User: The target is a DUF3244 domain-containing protein from Prevotellaceae, possibly a single domain of it: MKKIIIFTLLLLLTTLPSTAKGIKTHMDGMRQHGGARSAIPSVMVDQESAYVTVEISRYSGEYAIYISDEYGVPLSNTNGIVEGRTYSILETEDLPIGNYTIMIVLGNLVYKGKFHITH

The starting design is a 73-residue minibinder: SSYSFTEYELEILKEALKVIAAVRKNGGFASDEIRNKAKTLLAALKELLKENPDSSKFKRVIKKLEDILAAHQ

Backbone model:
């Protein structure tokens, strides 16, 4: 019954508009690997007005995600363990208007992206 | 701290944060429909918290929803 209630709530919520904006990331500090794309992790970053979401797939291990301002001051972070695929969400509503960096660390791989907050 | 969210948990969090941001930006709820969605999201998050009671993310978003609902009755 709780699963049915949750499904009903999700259906009622699907009418809210989405303004998702993809954040392009690049693998920093590592050589680009030429080969089968399925051999490397997938990191997808999307920005909405009040949060950033990160999807990590094709990876198992420890991860960390950091948001820093344009001066490199750390503002927000999250970490955990991925078993093949996970989602993470970082709140940004309380951050001032400005430019930011998101960094996703998967073991020895580092993905960096830049984004702008305009409330 | 953080952990991996299920797809349903992520969608509930996304919707809650969108409602919170909209209410704060507008200085209130745009309609009774949006207010009711906030109450529904709050109930859903409280159920999710029971299954993961140490989640600081769920606790923080629950508090934000409670605050806007109290402030804009």
């Amino acid at each position: 019954m709780k699963k049915i209630i949750i499904f009903t709530l999700l259906l009622l919520l699907t009418t809210l508009p989405s303004t998702a904006k993809g954040i392009k990331t690049h693998m920093d500090g590592m050589r680009q690997h030429g080969g089968a794309r399925s051999a490397i992790p997938s990191v997808m970053v999307d920005q909405e007005s009040a949060y950033v979401t990160v999807e990590i797939s094709r990876y198992s291990g420890e991860y960390a995600i950091y948001i820093s301002d344009e001066y490199g001051v750390p503002l927000s972070n999250t970490n955990g363990i991925v078993e093949g695929r996970t989602y993470s969400i970082l709140e940004t509503e309380d951050l001032p208007i400005g430019n930011y960096t998101i960094m996703i660390v998967l073991g020895n791989l580092v993905y960096k992206g830049k984004f702008h907050i305009t409330h | 701290s953080s952990y991996s969210f299920t797809e349903y948990e992520l969608e509930i969090l996304k919707e809650a944060l969108k409602v919170i941001a909209a209410v704060r930006k507008n200085g209130g709820f745009a309609s009774d429909e949006i207010r009711n969605k906030a109450k529904t999201l709050l109930a859903a998050l409280k159920e999710l918290l029971k299954e993961n009671p140490d989640s600081s993310k769920f606790k923080r978003v629950i508090k934000k929803l409670e605050d806007i609902l109290a402030a804009h009755q």

Where do they meet?

Reply: Mostly along the target's strands. The binder's first helix lies against target Tyr51, Thr53, Tyr87 and Ile89, its opening loop reaches target Ile81 and Thr86, and its basic side chains pair with target Glu91, Glu93 and Asp94. All structures and binding effects here are computed, not measured.

User: With this design as the baseline, what does swapping binder leucine 10 to serine do?

Reply: Computed binding goes down sharply. Leu10, in the first helix, rests against target Tyr87 and Ile89, whereas the serine variant cannot be placed reliably. A small polar group probably covers this hydrophobic patch poorly.

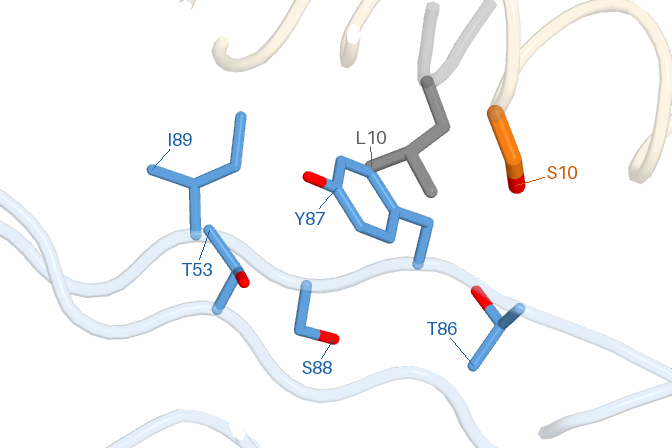
Leucine 10 to serine, with the old side chain gray, the new one orange and target residues, including Tyr87 and Ile89, blue. These views use one predicted model apiece and draw its polar contacts as dashes; only those that persist from model to model count as bonds in the text.

User: And serine 4 to glutamate, in the opening loop?

Reply: It is predicted to impair binding. Ser4 hydrogen-bonds to target Thr86 and the Ile81 backbone. Glutamate bonds to target Tyr63 and Thr78 instead, apparently a poor exchange.

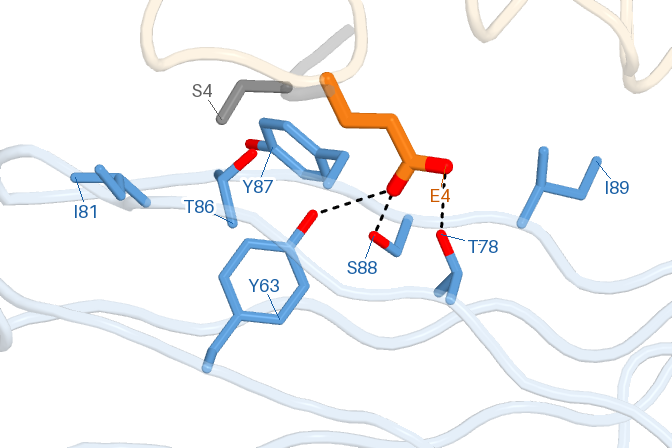
Serine 4 to glutamate, near target Tyr63, Thr78, Ile81 and Thr86.

User: What about leucine 10 to phenylalanine?

Reply: The swap is predicted to be harmless, and the baseline stays. The ring keeps target Tyr87 and Ile89 and adds Thr53, but losses elsewhere, including binder Leu17's contact with target Ile89, may offset that.

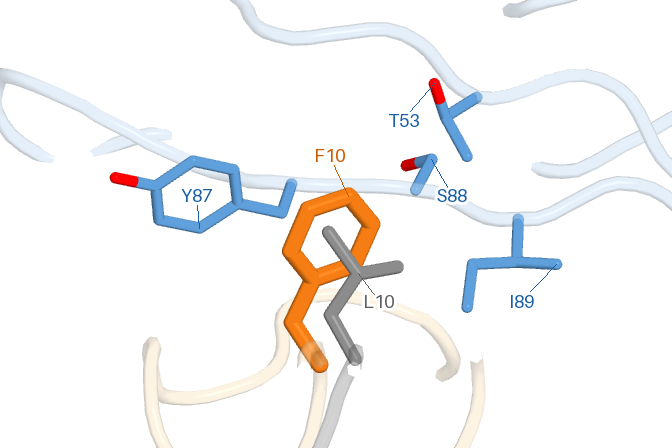
Leucine 10 to phenylalanine, beside target Thr53, Tyr87 and Ile89.

User: Serine 4 to valine, with glutamate 15 to asparagine?

Reply: This is a poorer predicted binder, with no dependable placement. Valine lacks the hydroxyl that Ser4 uses for hydrogen bonding, while Glu15 only grazes target Leu16. The loop swap seems the likelier cause, but the trial doesn't separate them.

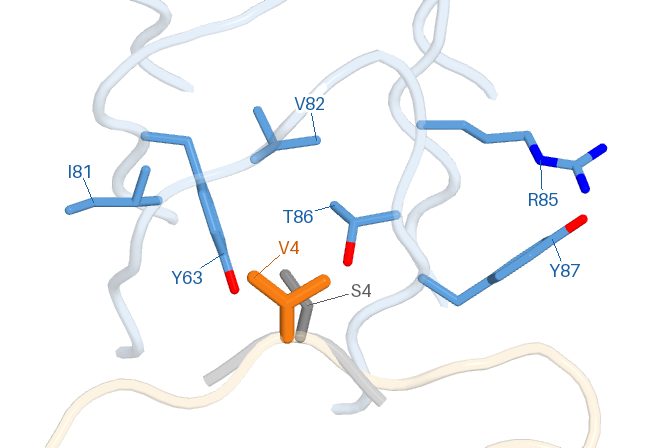
Serine 4 to valine, near target Ile81 and Thr86.

User: How does tyrosine 3 to asparagine fare?

Reply: It is predicted to bind far better and becomes the baseline. Tyr3 only brushes target Tyr63 and Asn79. Asn3 hydrogen-bonds to target Thr78 and, through its own backbone, to Tyr63 and Ser88. The smaller polar residue seems to let the loop settle against the strands, although binder Ser4 loses its earlier hydrogen bonds.

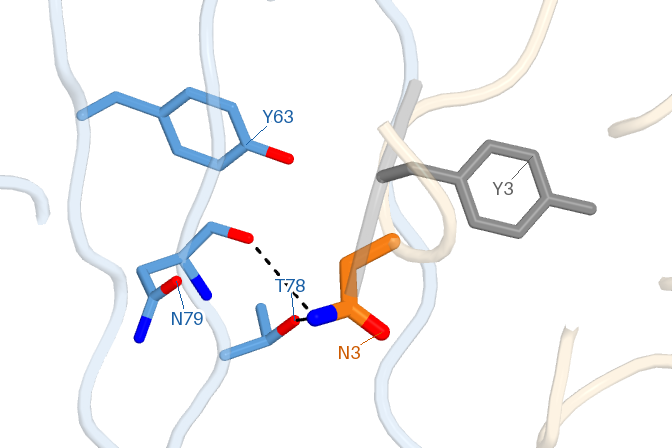
Tyrosine 3 to asparagine, with target Tyr63, Thr78 and Asn79.

User: Arginine 24 to histidine, plus isoleucine 34 to leucine?

Reply: Computed binding goes up, and both join the baseline. In the first helix, His24 trades arginine's salt bridges to target Glu93 and Asp94 for a hydrogen bond to Glu93. In the second, Leu34 sits against target Leu16, which isoleucine hardly reaches. Binder Ser4 also regains its bond to target Ile81. Neither swap can take sole credit.

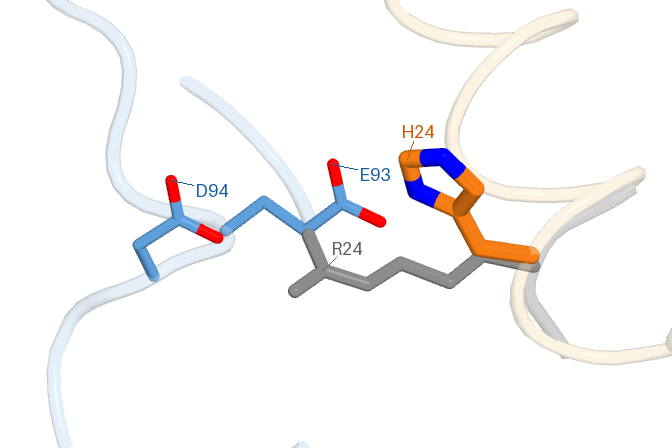
Arginine 24 to histidine, beside target Glu93 and Asp94.

User: Phenylalanine 5 to leucine, with lysine 18 to arginine?

Reply: Computed binding is about level, so neither is kept. Leu5 retains the loop's backbone bonds and nestles against target Tyr87, Ser88 and Ile89. Where Lys18 leans on target Tyr51, arginine hydrogen-bonds to it and to target Ser18, and pairs with Glu48. Binder Lys57 loses its salt bridge to target Glu91, perhaps cancelling the gains.

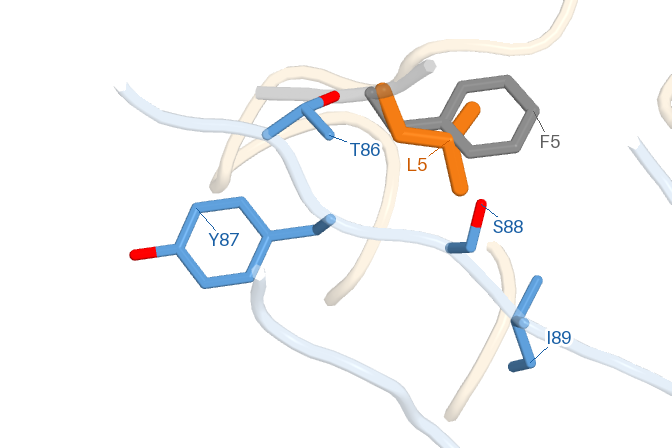
Phenylalanine 5 to leucine, along target Thr86 through Ile89.

User: Glutamate 7 to proline, with leucine 10 to phenylalanine?

Reply: The pair is predicted to be harmful. Both positions still touch target Tyr87, but Phe10 lacks leucine's contact with target Ile89. That loss, or proline stiffening the start of the helix, could be responsible.

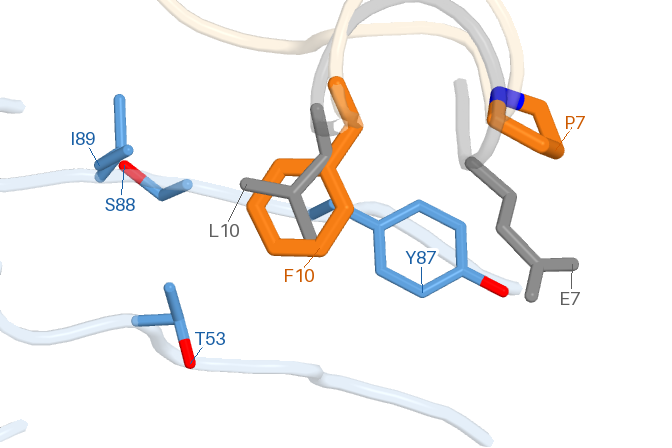
Glutamate 7 to proline and leucine 10 to phenylalanine, near target Thr53, Tyr87 and Ile89.

User: What if leucine 10 to phenylalanine comes with lysine 18 to arginine?

Reply: That design is predicted to bind much worse. Phe10 keeps leucine's partners and Arg18 pairs with target Glu48, yet the binder shifts and its Lys57 no longer rests on target Ile89. The ring may fit this baseline less easily, though the contacts don't settle the cause.

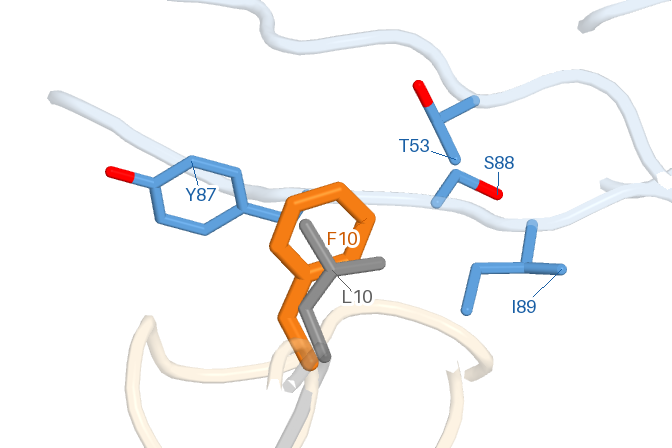
Leucine 10 to phenylalanine, facing target Thr53, Tyr87 and Ile89.

User: And leucine 13 to serine?

Reply: Computed binding goes down steeply. Leu13 covers target Ile89 from the first helix, while serine scarcely reaches it. The binder moves and loses some loop hydrogen bonds, suggesting that this hydrophobic contact helps position the wider interface.

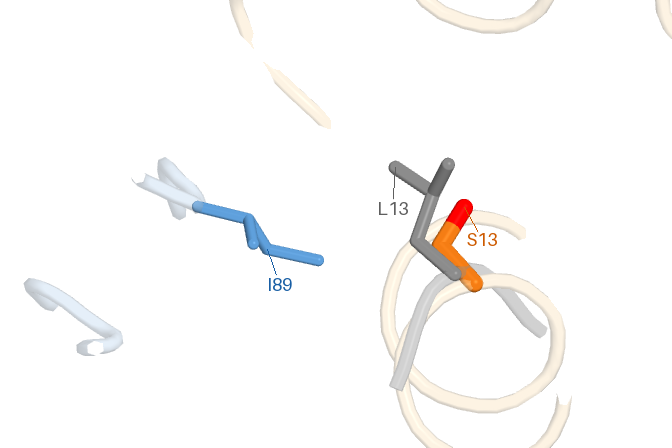
Leucine 13 to serine, opposite target Ile89.

User: Leucine 17 to valine?

Reply: It makes a much poorer predicted binder. Leu17 spans target Tyr51, Ile89 and Glu91. Valine meets Tyr87 and Ile89 in a shifted arrangement, and binder Asn3 loses its bonds to target Tyr63 and Thr78. Hydrophobicity without leucine's reach appears insufficient.

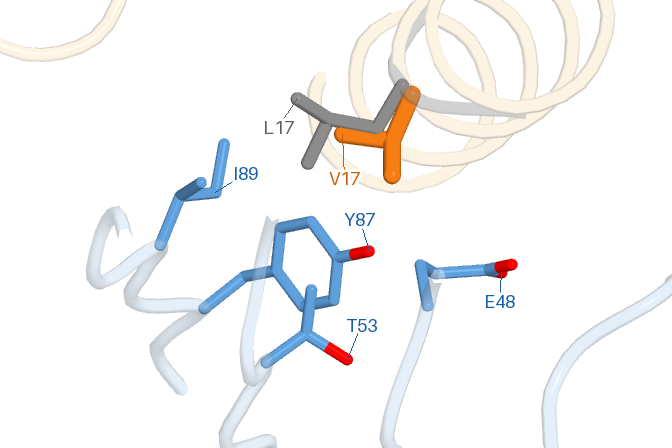
Leucine 17 to valine, with the old binder laid onto the new pose, near target Tyr87 and Ile89.

User: Valine 19 to leucine, together with isoleucine 20 to glutamate?

Reply: They are predicted to impair binding greatly. Leu19 makes fuller contact with target Leu16, but Glu20 puts a negative charge beside target Glu93, which isoleucine merely skims. Binder His24 loses its hold on Glu93, so repulsion is a plausible cause, though not an isolated one.

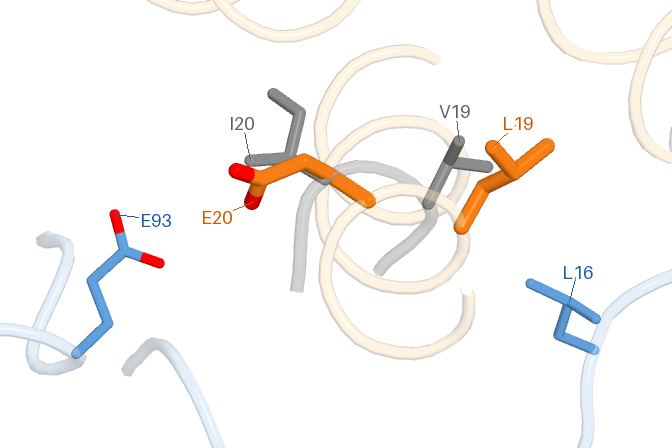
Valine 19 to leucine and isoleucine 20 to glutamate, with target Leu16 and Glu93.

User: Leucine 13 to tryptophan, plus alanine 44 to aspartate?

Reply: Computed binding goes far down, and no trustworthy pose emerges. Tryptophan may be too bulky for leucine's place on target Ile89. Ala44 has no consistent target contact, but a charge there could disturb the binder's second helix.

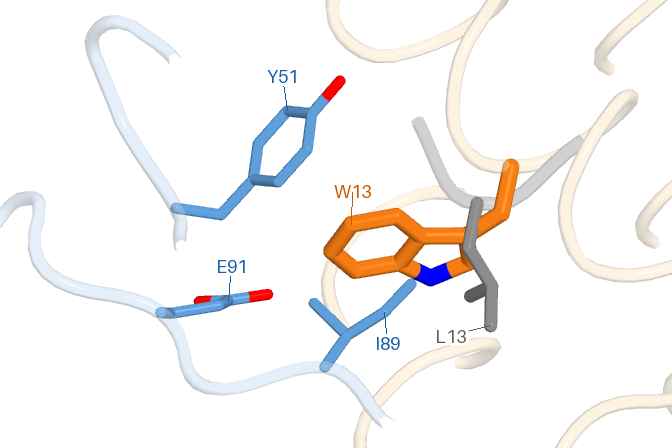
Leucine 13 to tryptophan, near target Tyr51, Ile89 and Glu91.

User: What does serine 4 to histidine do?

Reply: It is predicted to be very harmful. Histidine touches target Tyr63 and Thr86 but gives up serine's hydrogen bonds to Tyr63 and the Ile81 backbone. Binder Asn3 and Phe5 lose backbone bonds too, as though the ring pries the loop away.

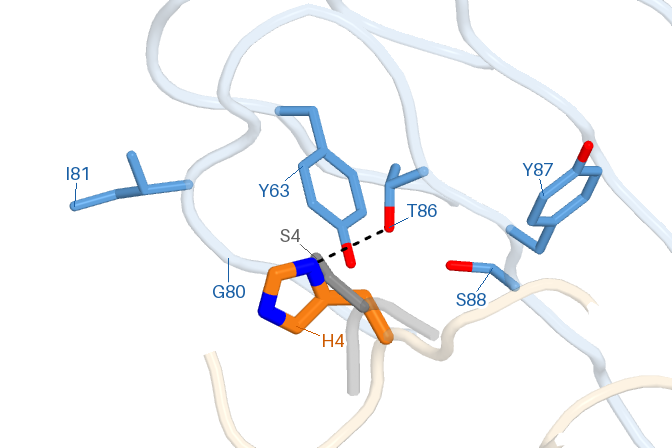
Serine 4 to histidine, among target Tyr63, Ile81 and Thr86.

User: Threonine 6 to leucine, with lysine 14 to leucine?

Reply: This variant is predicted to bind far worse, and its placement is uncertain. Thr6 hardly meets target Tyr87, whereas Lys14 lies across target Tyr51 and Thr53. Branched leucine may not reproduce lysine's long, flexible contact, but either swap could matter.

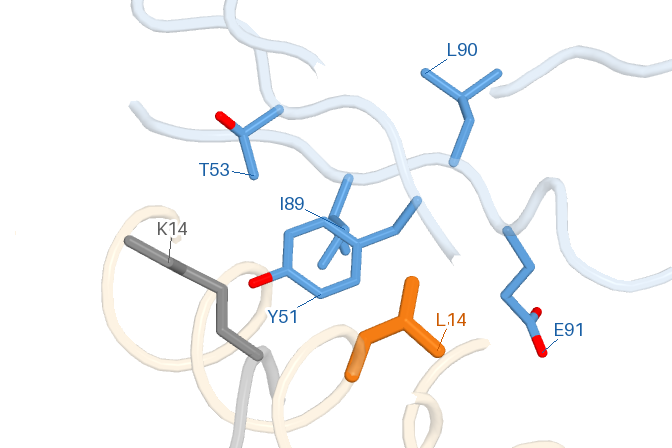
Lysine 14 to leucine, with the variant laid onto the earlier design's pose, near target Tyr51 and Thr53.

User: Serine 2 to asparagine, with lysine 18 to arginine?

Reply: The pair is predicted to improve binding and enters the baseline. Ser2 only skirts target Ile81, while Asn2 rests on it and hydrogen-bonds to its backbone. Arg18 replaces lysine's packing against target Tyr51 with a hydrogen bond and adds a salt bridge to target Glu48. Either or both may contribute.

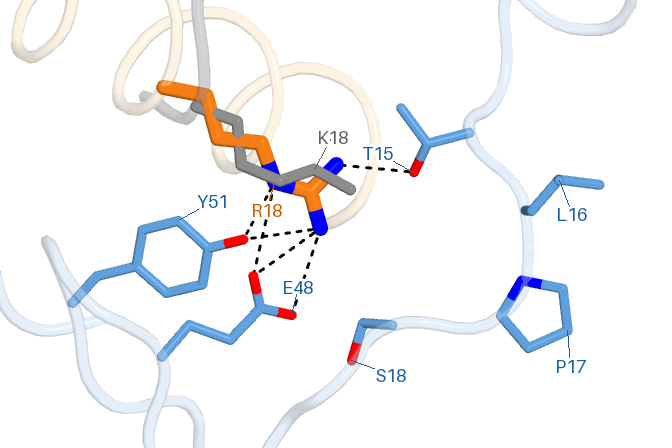
Lysine 18 to arginine, beside target Glu48 and Tyr51.

User: Alanine 44 to leucine?

Reply: It is predicted to be harmless, and the baseline keeps alanine. Leucine just grazes target Thr8, where alanine has no lasting contact, so this position seems peripheral.

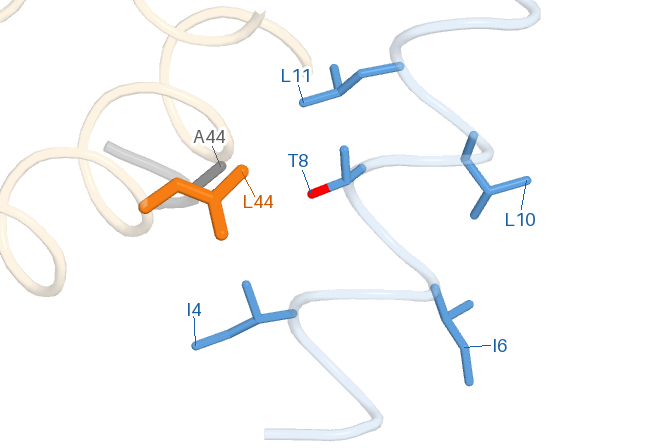
Alanine 44 to leucine, near target Thr8 and Leu11.

User: Leucine 10 to phenylalanine, with histidine 24 to arginine?

Reply: The result is a far poorer predicted binder. Phe10 keeps leucine's partners and Arg24 restores a salt bridge to target Glu93, but binder Asn2 loses target Ile81, and binder Asn3 its backbone bond to target Tyr63. The cost may lie in the loop, with neither swap singled out.

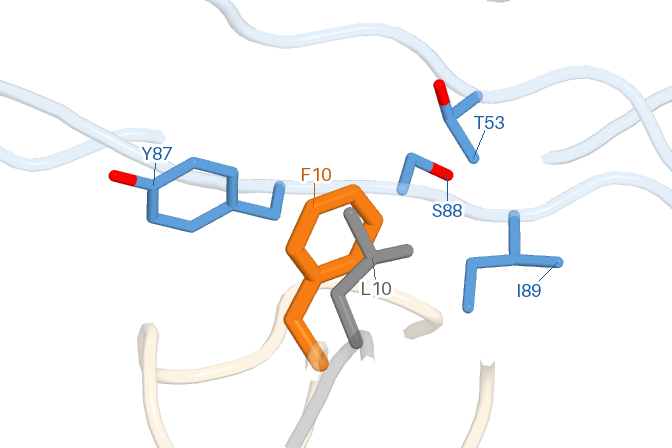
Leucine 10 to phenylalanine, against target Thr53, Tyr87 and Ile89.

User: And leucine 17 to tryptophan?

Reply: Computed binding goes down heavily. Tryptophan keeps target Tyr51 and Glu91 and adds Ala50 and Glu93, but leaves Ile89, while binder Asn2 and Asn3 lose hydrogen bonds. Taken with valine, this suggests the site needs leucine's particular size and shape.

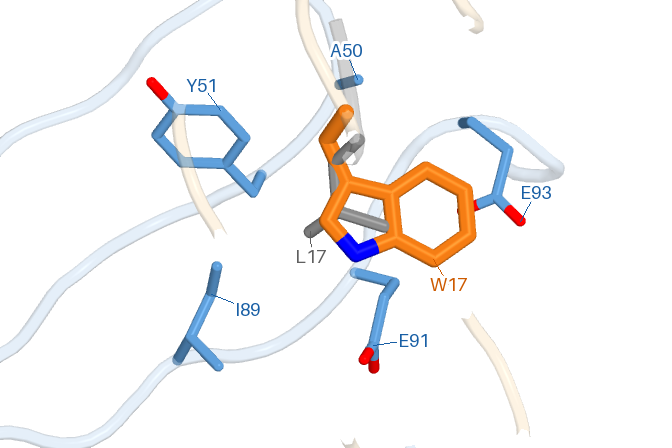
Leucine 17 to tryptophan, among target Ala50, Tyr51, Ile89, Glu91 and Glu93.

User: Which design comes out best overall?

Reply: The best predicted binder is this one: SNNSFTEYELEILKEALRVIAAVHKNGGFASDELRNKAKTLLAALKELLKENPDSSKFKRVIKKLEDILAAHQ

It carries serine 2 to asparagine, tyrosine 3 to asparagine, lysine 18 to arginine, arginine 24 to histidine and isoleucine 34 to leucine. It is predicted to bind far better than the start, with a confidently modelled interface.

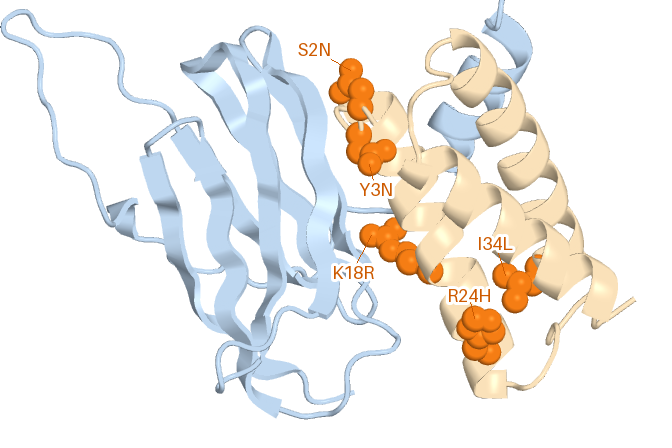
The final complex, with the target pale blue, the binder pale orange and the changed side chains as orange spheres.

User: So what does this target want from a binder?

Reply: The predictions favor compact polar residues in the binder's opening loop, hydrogen-bonding along the target's strands. Asn3, reaching target Tyr63, Thr78 and Ser88, is the only gain traced to a single swap, and Ser4 is preferred to glutamate, valine or histidine.

In the first helix, they favor leucines at 10, 13 and 17 around target Ile89, with Lys14 across target Tyr51 and Thr53. Around these, the target's acids find basic or hydrogen-bonding partners: Glu48 meets binder Arg18, Glu93 meets binder His24, and Glu91 meets binder Lys57, Arg60 and Lys64. That last group is never varied, and the evidence for binder Asn2, Lys14, Arg18, His24 and Leu34 comes only from paired swaps.

The predictions argue against shrinking the central leucines or replacing them with tryptophan, and probably against an acid beside target Glu93. Phenylalanine at binder position 10 is tolerated alone in the starting design, but every later pairing lowers computed binding. Above all, they favor keeping the helix and loop seated together, since a new local contact can come at the expense of the loop's hydrogen bonds.